# Mutating a minibinder against a Streptomyces EF-hand protein

The target, an EF-hand domain-containing protein from Streptomyces: MSLSDYQQKIADRFHTFDQDGDGAVSVADFEGLAQSVLREYALAPTTPKGKALISAARKFGQDLVALADANGDGEVDQEEFVNAASTRLRNNPEGLTKLVRPWATAVLAVADADGDGQVTVAEWARMLRAMRATPERAQAKAEAIDADGDGTVSVDEVLATIVAFYTTDEPAHEFAAAR

The starting minibinder: GSSSSDDFLYAELAAFITLGYALLNSNNDDDDDFSFASGYSDEEEKEIAQDFIELLKEILRENGIDPDAFDFEEFFKDDPDLLDAYKYLEKLAQ

The predicted pose of the binder on its target:
Amino acid sequence: MSLSDYQQKIADRFHTFDQDGDGAVSVADFEGLAQSVLREYALAPTTPKGKALISAARKFGQDLVALADANGDGEVDQEEFVNAASTRLRNNPEGLTKLVRPWATAVLAVADADGDGQVTVAEWARMLRAMRATPERAQAKAEAIDADGDGTVSVDEVLATIVAFYTTDEPAHEFAAAR
Amino acid sequence: GSSSSDDFLYAELAAFITLGYALLNSNNDDDDDFSFASGYSDEEEKEIAQDFIELLKEILRENGIDPDAFDFEEFFKDDPDLLDAYKYLEKLAQ
């Protein structure tokens, strides 16, 4: 293994984004992820929530490609992703928060099954399974993100977990956030 | 009488106002240390804001409420940050 522990963690995360396993991630992969989530929730992409999730996924994908796509071909390979994370995200928690907040907000809005403005640990675990990030550990990961143990998951808790993933050397299994 | 349906309407509208604001507010920060090449043009910003305003109207119609008669300022009077976010979207949509 020629990668540092940090770089290996980031490379492993890249493979969760690369849904068709072709070694490259594009805006279409994030739009496809949004479509998969909508299918799991029986939401049509033309509904208010469907449009919002797809818009957030498209922006997240566009921002990530703009950040990492060194050769300008609209696709990000593993080396490009690891390099961008290492050089542009690792020491920039504020920028990373801005990158991720719209996606996290949209995902939590969909995960809120009864529309009461609160996402339970169980609802977040369902969302983690819908995104297929770590389906067999989804419940434990959702419990870990609930930092104050109050049984709910906030946008700020999701953001804090994602930021810590990209800005520390802690192993990937310590982090519950999907993508 | 009291109405529990307003609590669900409040939460749904708030979620999408917050999302629209989060998508568009990145243009308010000049952070040269971390530039997104995907910053929205003024035209894209307006179009996204218009889509979110129409989304809020669709939510109101689905709840049996005439969007042209709905008073967002009164409905969100106890959450000035959320109301400011709505006004930001409305201004960009113009």
């Amino acid at each position: 293994m020629s990668l540092s522990d940090y770089q290996q963690k980031i490379a492993d995360r890249f493979h969760t984004f690369d849904q068709d396993g072709d070694g490259a991630v594009s805006v279409a992969d994030f739009e496809g992820l949004a479509q998969s989530v909508l299918r799991e929730y029986a939401l049509a992409p033309t509904t208010p929530k469907g449009k919002a999730l797809i818009s957030a996924a498209r922006k997240f994908g566009q921002d990530l490609v703009a950040l990492a796509d060194a050769n300008g071909d609209g696709e990000v390979d593993q080396e490009e992703f690891v390099n961008a994370a290492s050089t542009r995200l690792r020491n920039n928690p504020e920028g990373l928060t801005k990158l991720v907040r719209p996606w996290a907000t949209a995902v939590l809005a969909v995960a809120d099954a009864d529309g009461d403005g609160q996402v339970t640990v169980a609802e977040w675990a369902r969302m983690l399974r819908a995104m297929r990030a770590t389906p067999e550990r989804a419940q434990a990961k959702a419990e870990a993100i609930d930092a104050d143990g109050d049984g709910t998951v906030s946008v700020d808790e999701v953001l804090a977990t994602i930021v810590a993933f990209y800005t520390t050397d802690e192993p990937a299994h310590e982090f519950a956030a999907a993508r | 009488g009291s109405s529990s349906s307003d609590d669900f309407l409040y939460a749904e509208l708030a979620a999408f106002i917050t999302l629209g604001y989060a998508l568009l507010n990145s243009n308010n920060d000049d952070d040269d240390d971390f530039s997104f090449a995907s910053g929205y043009s003024d035209e894209e910003e307006k179009e996204i804001a218009q889509d979110f305003i129409e989304l809020l109207k669709e939510i109101l119609r689905e709840n049996g409420i005439d969007p042209d008669a709905f008073d967002f300022e009164e409905f969100f009077k106890d959450d000035p940050d959320l109301l400011d976010a709505y006004k930001y979207l409305e201004k960009l949509a113009q």

The site is mostly helical, mixing small or nonpolar target residues (P48, A52, L99, P102, A106) with lysines (K49, K51, K59, K98), and borders an acidic target loop at D114–D116. The binder meets it with two helices and the loop between them.

All structures and outcomes here are computed, and none comes from an experiment. Each trial is compared with the template, the best design so far. Residues belong to the binder unless marked as the target's.

## Trial 1

A11->V + F34->L. In helix 1, A11 touches target D116; in the loop, F34 lies against target R88, L89, N92 and G95.

The rank is essentially unchanged, and the template stays. V11 keeps its contact, while L34 shifts to target G95 and K98, perhaps replacing what the ring supplied.

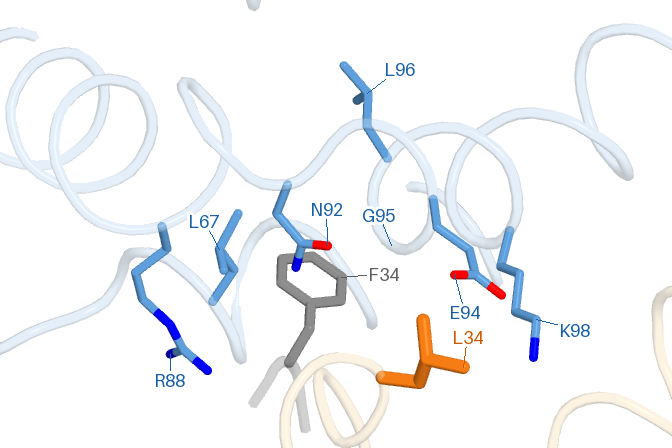
F34->L near target R88, G95 and K98, with the old side chain gray, the new one orange and target residues blue. Only one of the repeated predictions is pictured each time, with dashes for its possible hydrogen bonds; only those that persist from model to model count as bonds in the text.

## Trial 2

L23->D + E58->Q. L23, in helix 1, rests on target K59 and P102; E58, in helix 2, grazes target P48.

The variant ranks worse and cannot be placed reliably. Aspartate is short and charged, so it may cover the proline and the lysine's hydrocarbon stem poorly.

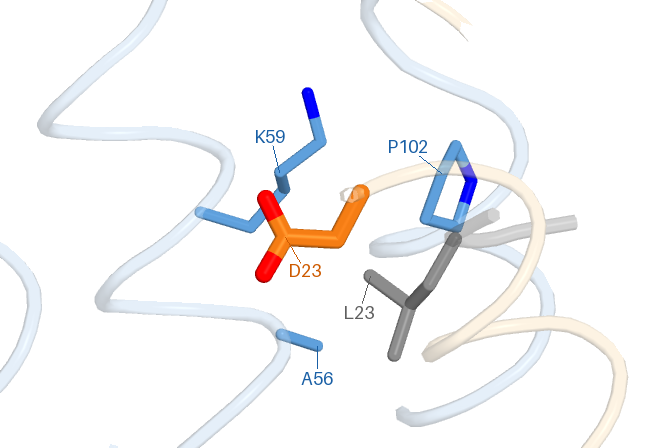
L23->D with target A56, K59 and P102.

## Trial 3

A11->M + S26->D. A11 contacts target D116, and S26, in helix 1, just reaches target K59.

Predicted affinity holds level, so neither is kept. Salt bridges form from D26 to target K59 and from E12 to target K49, but M11 only brushes target G117, and F8, L19 and L23 lose some packing. Gains and losses plausibly cancel.

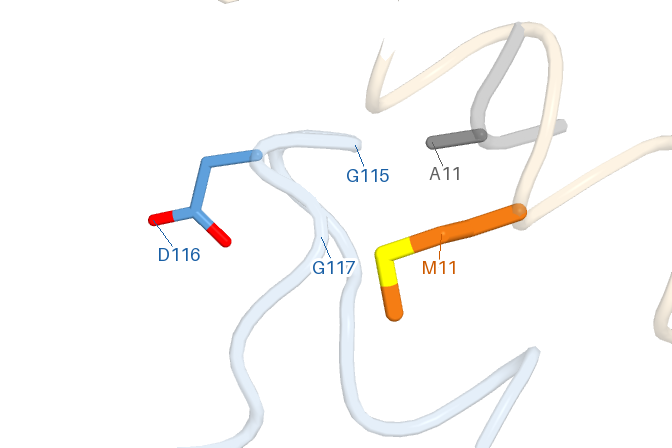
A11->M beside target G115, D116 and G117.

## Trial 4

F8->K + F16->Y + L19->M, all in helix 1. F8 covers target D114–D116, F16 meets target P48, K49 and A52, and L19 touches target A52, P102, T105 and A106.

The combination ranks higher and becomes the template. Y16 trades target P48 for A109, M19 releases target P102, and K8 lightly touches the acidic loop, where a positive charge may suit better than a ring. E12 gains a salt bridge to target K49, while D29 loses one to target K98. No single mutation can be credited.

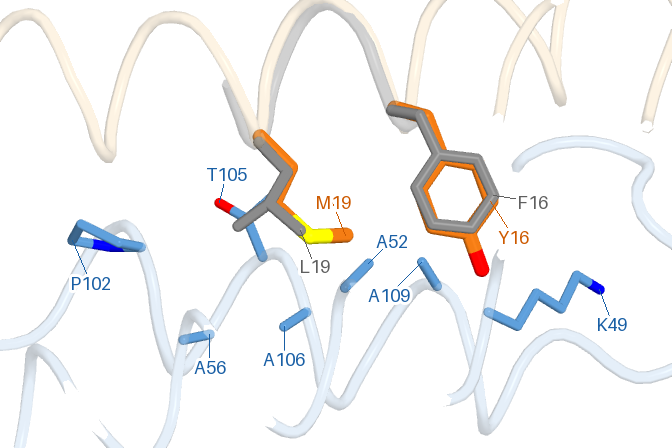
L19->M and F16->Y among target K49, A52, T105, A106 and A109.

## Trial 5

Y16->Q + S38->D + L55->W. Y16 lies on target K49, A52 and A109, loop residue S38 makes a backbone hydrogen bond with target K59, and L55, in helix 2, rests on target P48.

Predicted affinity falls sharply, leaving the pose uncertain. Glutamine lacks the ring's broad surface, and tryptophan may crowd the proline.

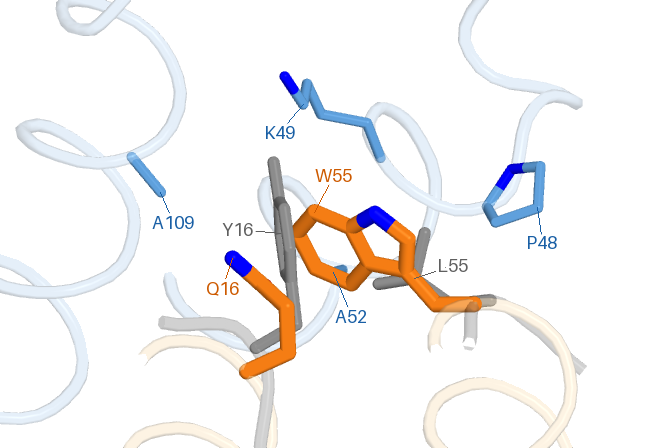
L55->W and Y16->Q near target P48, K49, A52 and A109.

## Trial 6

E12->I + E58->K. E12, in helix 1, pairs with target K49, and E58 contacts target P48.

This pair ranks far lower, with no dependable pose. Isoleucine cannot form the salt bridge, and both mutations remove negative charge near target lysines, a likely cost.

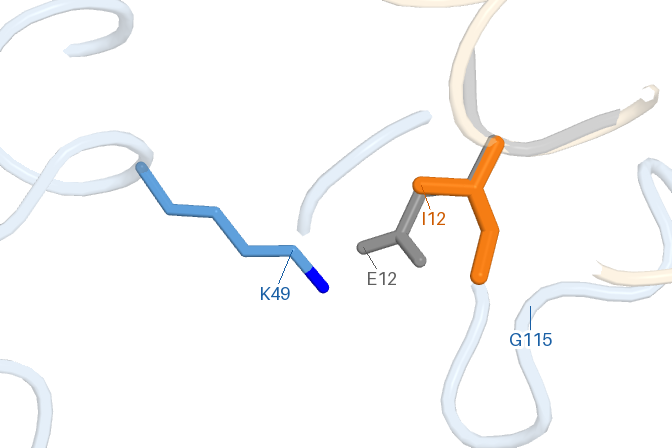
E12->I near target K49 and G115, laid onto the template's pose.

## Trial 7

A22->N + F36->M + S38->W. A22, in helix 1, touches target R101 and P102; loop residue F36 nestles against target L67, G95 and L99; S38 bonds to target K59.

The set is computed to be strongly unfavorable, and its placement is unresolved. A polar group against proline, a lost ring or added bulk in the loop could each be responsible.

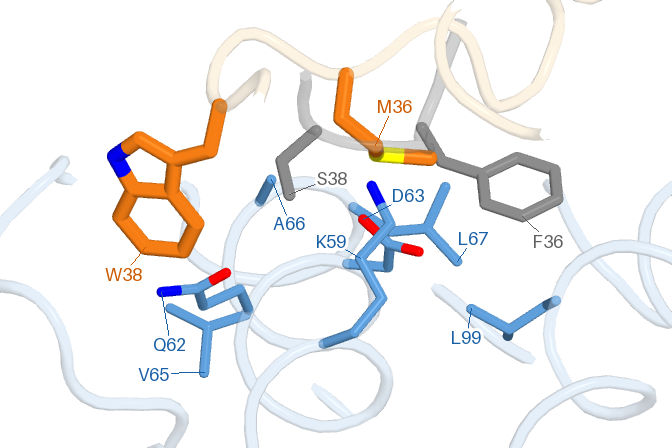
S38->W and F36->M near target K59, D63, L67 and L99.

## Trial 8

E12->R + F36->Y + L55->M. The old residues contact, respectively, target K49, the patch around target L67 and L99, and target P48.

The design ranks worse and has no trustworthy pose. Arginine probably repels the lysine, and tyrosine may push a hydroxyl into nonpolar surroundings.

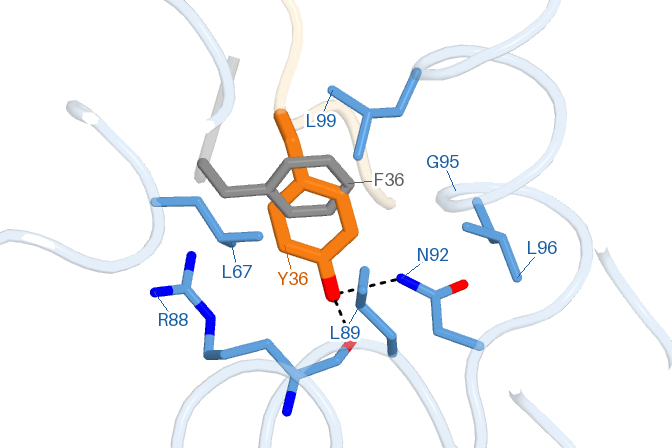
F36->Y among target L67, R88, G95 and L99.

## Trial 9

Y40->H + D51->L. Loop residue Y40 leans on target K59, and D51, in helix 2, skims target K51.

The ranking hardly moves, and the template stands. H40 keeps the contact and L51 lies against target K51, suggesting some tolerance at both positions.

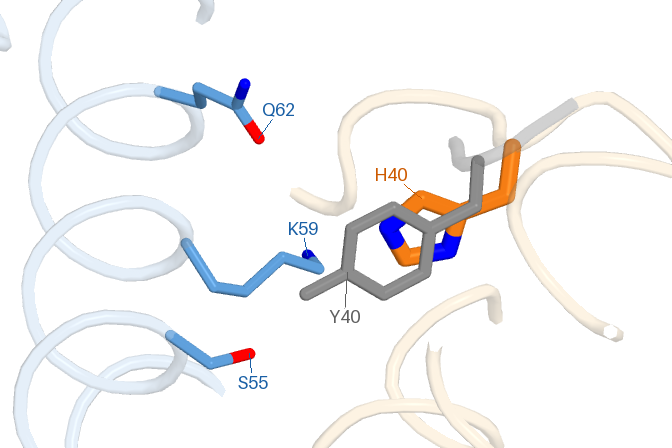
Y40->H with target S55, K59 and Q62.

## Trial 10

E12->R + D51->Y. E12 bridges to target K49, while D51 has only a faint contact with target K51.

Predicted affinity drops steeply, and no clear pose emerges. Since position 51 accepted leucine, suspicion falls on the charge reversal at 12, though tyrosine could also interfere.

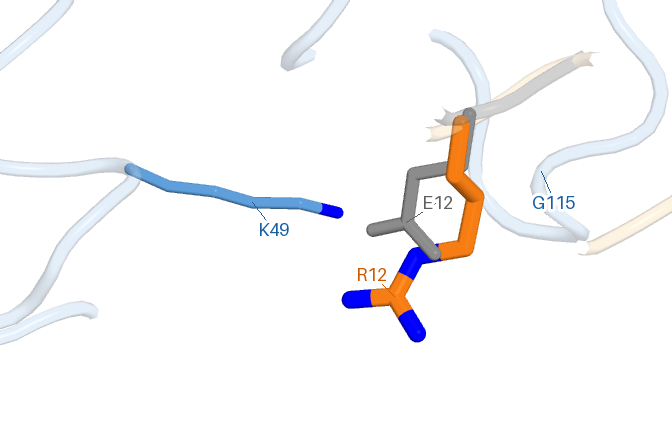
E12->R near target K49 and G115, overlaid on the template's pose.

## Trial 11

G1->S + A37->F + L55->M. G1 has no lasting target contact, loop residue A37 touches target D63, and L55 sits on target P48.

These mutations rank lower. F37 adds target K98 and L99, and D29 regains its salt bridge, but M55 moves to target K51 and A52. Y16 loses target A109 and L23 loses target S55, so weaker packing along the helices may outweigh the loop's gains.

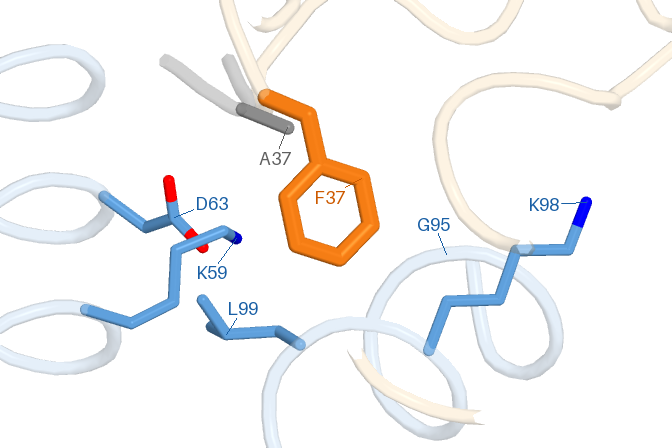
A37->F beside target D63, K98 and L99.

## Trial 12

E12->L + A22->K + L55->E. E12 pairs with target K49, A22 meets target R101 and P102, and L55 covers target P48.

The result ranks far worse, without a credible pose. The salt bridge is removed, lysine faces an arginine, and glutamate replaces a nonpolar contact; any of these could hurt.

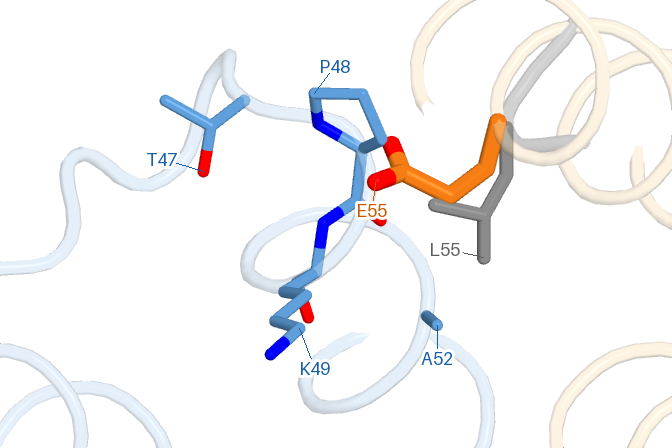
L55->E near target P48, K49 and A52, placed on the template's pose.

## Trial 13

A22->L + S35->K + F52->N. A22 contacts target R101 and P102, loop residue S35 grazes target R88, and F52, in helix 2, rests on target A52.

The variant ranks about level and is not adopted. L22 keeps both partners, while K35 and N52 make no steady contact. Either those lost contacts matter little or leucine offsets them.

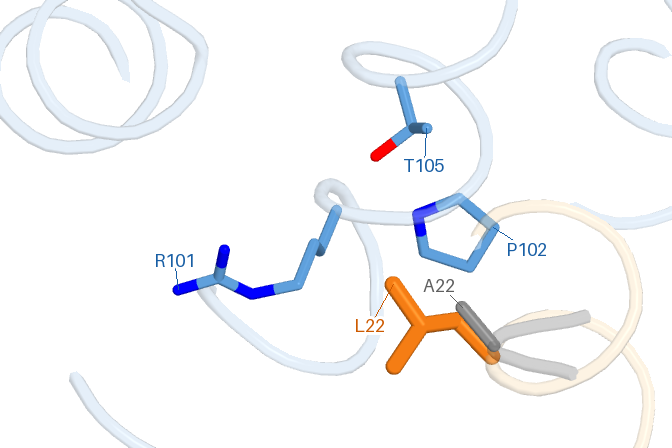
A22->L with target R101, P102 and T105.

## Trial 14

M19->I + A22->L. M19 lies against target A52, T105 and A106, and A22 against target R101 and P102.

Predicted affinity rises sharply, making this the template. I19 retains target T105 and A106, and L22 retains both partners. L23 now reaches target A56, and D51 forms a salt bridge with target K51. The two branched side chains may seat helix 1 more snugly, though their shares cannot be separated.

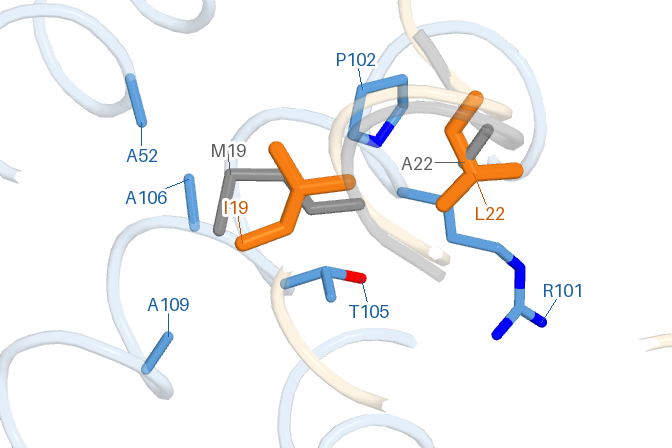
M19->I and A22->L along target R101, P102, T105 and A106.

## Trial 15

Y16->L + L22->Y + F34->L. Y16 spans target K49, A52 and A109, L22 covers target R101 and P102, and F34 touches target L89 and N92.

The trio ranks much lower. L16 only brushes target P48 and A52, and the E12 and D51 salt bridges disappear. Y22 keeps its partners, and L34 shifts as it did without penalty in trial 1, so losing the ring at 16 is a plausible cause.

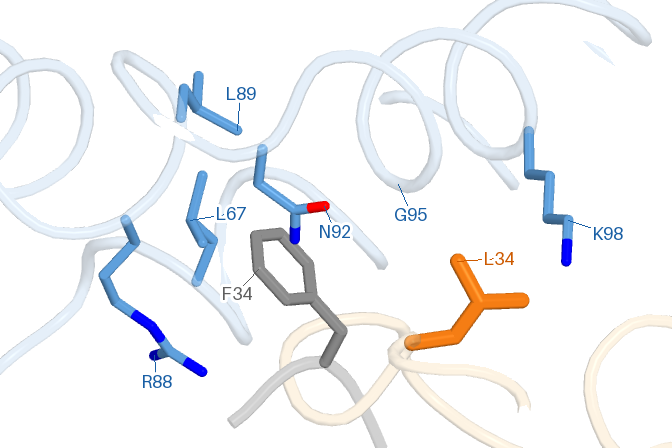
F34->L among target L89, N92, G95 and K98.

## Trial 16

N27->G + N28->D + L55->F. Neither asparagine, at the end of helix 1, steadily touches the target; L55 contacts target P48 and K49.

The change is computed to be unfavorable. F55 meets target P48, K51 and A52, while E12 loses its salt bridge and Y16 loses target A109. The ring may displace helix 1, or glycine may loosen its end.

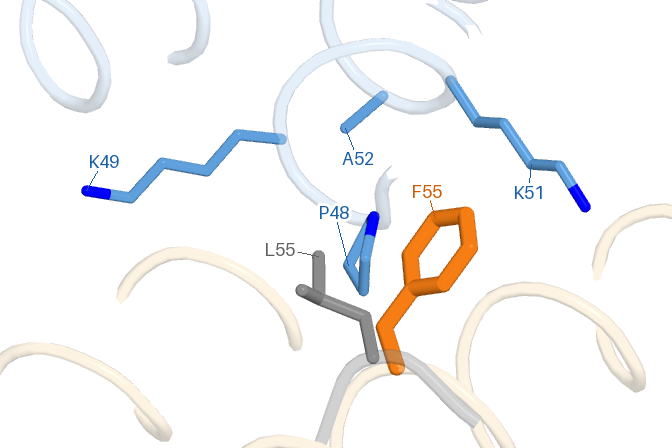
L55->F with target P48, K49, K51 and A52.

## Trial 17

L23->E + A37->F. L23 stretches across target S55, A56, K59 and P102, and A37 just reaches target A66.

Predicted affinity falls. E23 hydrogen-bonds to target S55 and the backbone of target A56 but loses target P102, and F37 only skims target D63 and A66. As with aspartate at 23, the likely cost is nonpolar cover, which new hydrogen bonds seem not to repay.

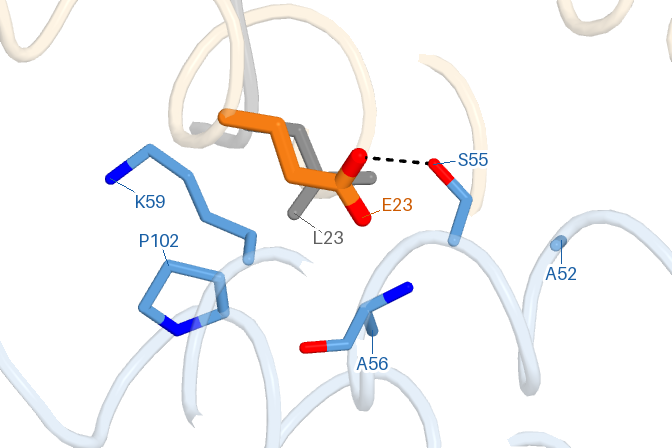
L23->E near target S55, A56, K59 and P102.

## Trial 18

N27->S + A37->F + E58->T. N27 and E58 have no steady target contact, and A37 grazes target A66.

The design ranks better and becomes the template. F37 settles against target D63, K98 and L99, T58 meets target P48, and S27 brushes target K59. The added packing probably helps, but F37 also appeared in two lower-ranking variants, so the credit belongs to the set.

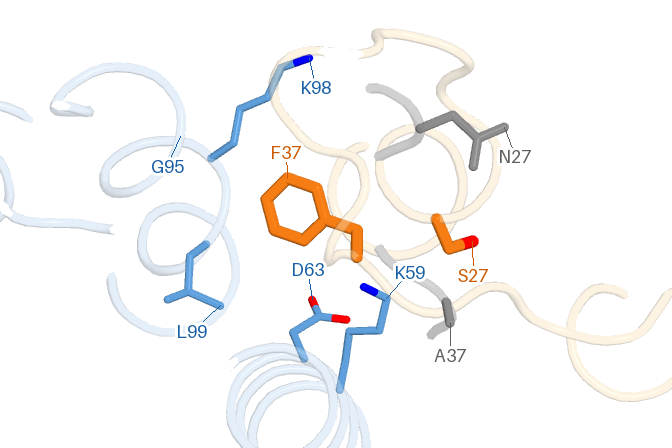
A37->F and N27->S near target K59, D63, K98 and L99, with the old binder laid onto the new pose.

## The final design

The best design overall comes from trial 18: GSSSSDDKLYAELAAYITIGYLLLNSSNDDDDDFSFFSGYSDEEEKEIAQDFIELLKTILRENGIDPDAFDFEEFFKDDPDLLDAYKYLEKLAQ

It carries F8->K + F16->Y + L19->I + A22->L + N27->S + A37->F + E58->T. It ranks far above the start, and its interface is predicted with confidence.

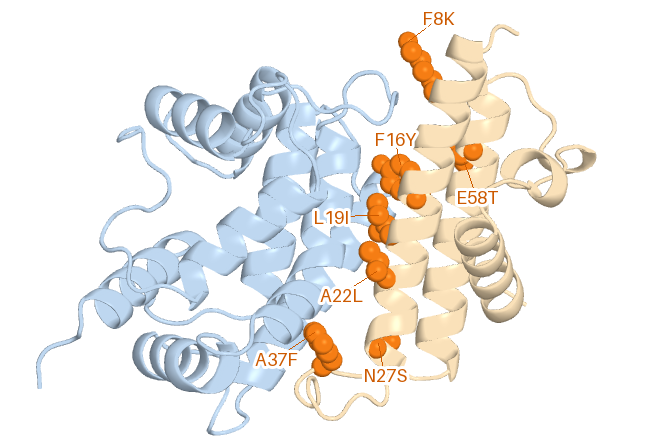
The final complex, with the target pale blue, the binder pale orange and side chains that differ from the start as orange spheres.

## What this target wants

Along helix 1, the predictions favor an aromatic residue at 16 against target K49, A52 and A109, and branched nonpolar residues at 19, 22 and 23 over target A56, P102, T105 and A106. They also favor glutamate at 12, paired with target K49. In the loop, the best model uses phenylalanines at 36 and 37 against the target's L67 and L99 region, while helix 2 covers target P48 with L55 and T58. Positions 11 and 40 appear more forgiving.

The predictions argue against acids at 23, losing the ring at 16, and replacing E12 or L55: every such variant ranks lower. Because mutations always come in groups, these preferences are inferred from recurring patterns.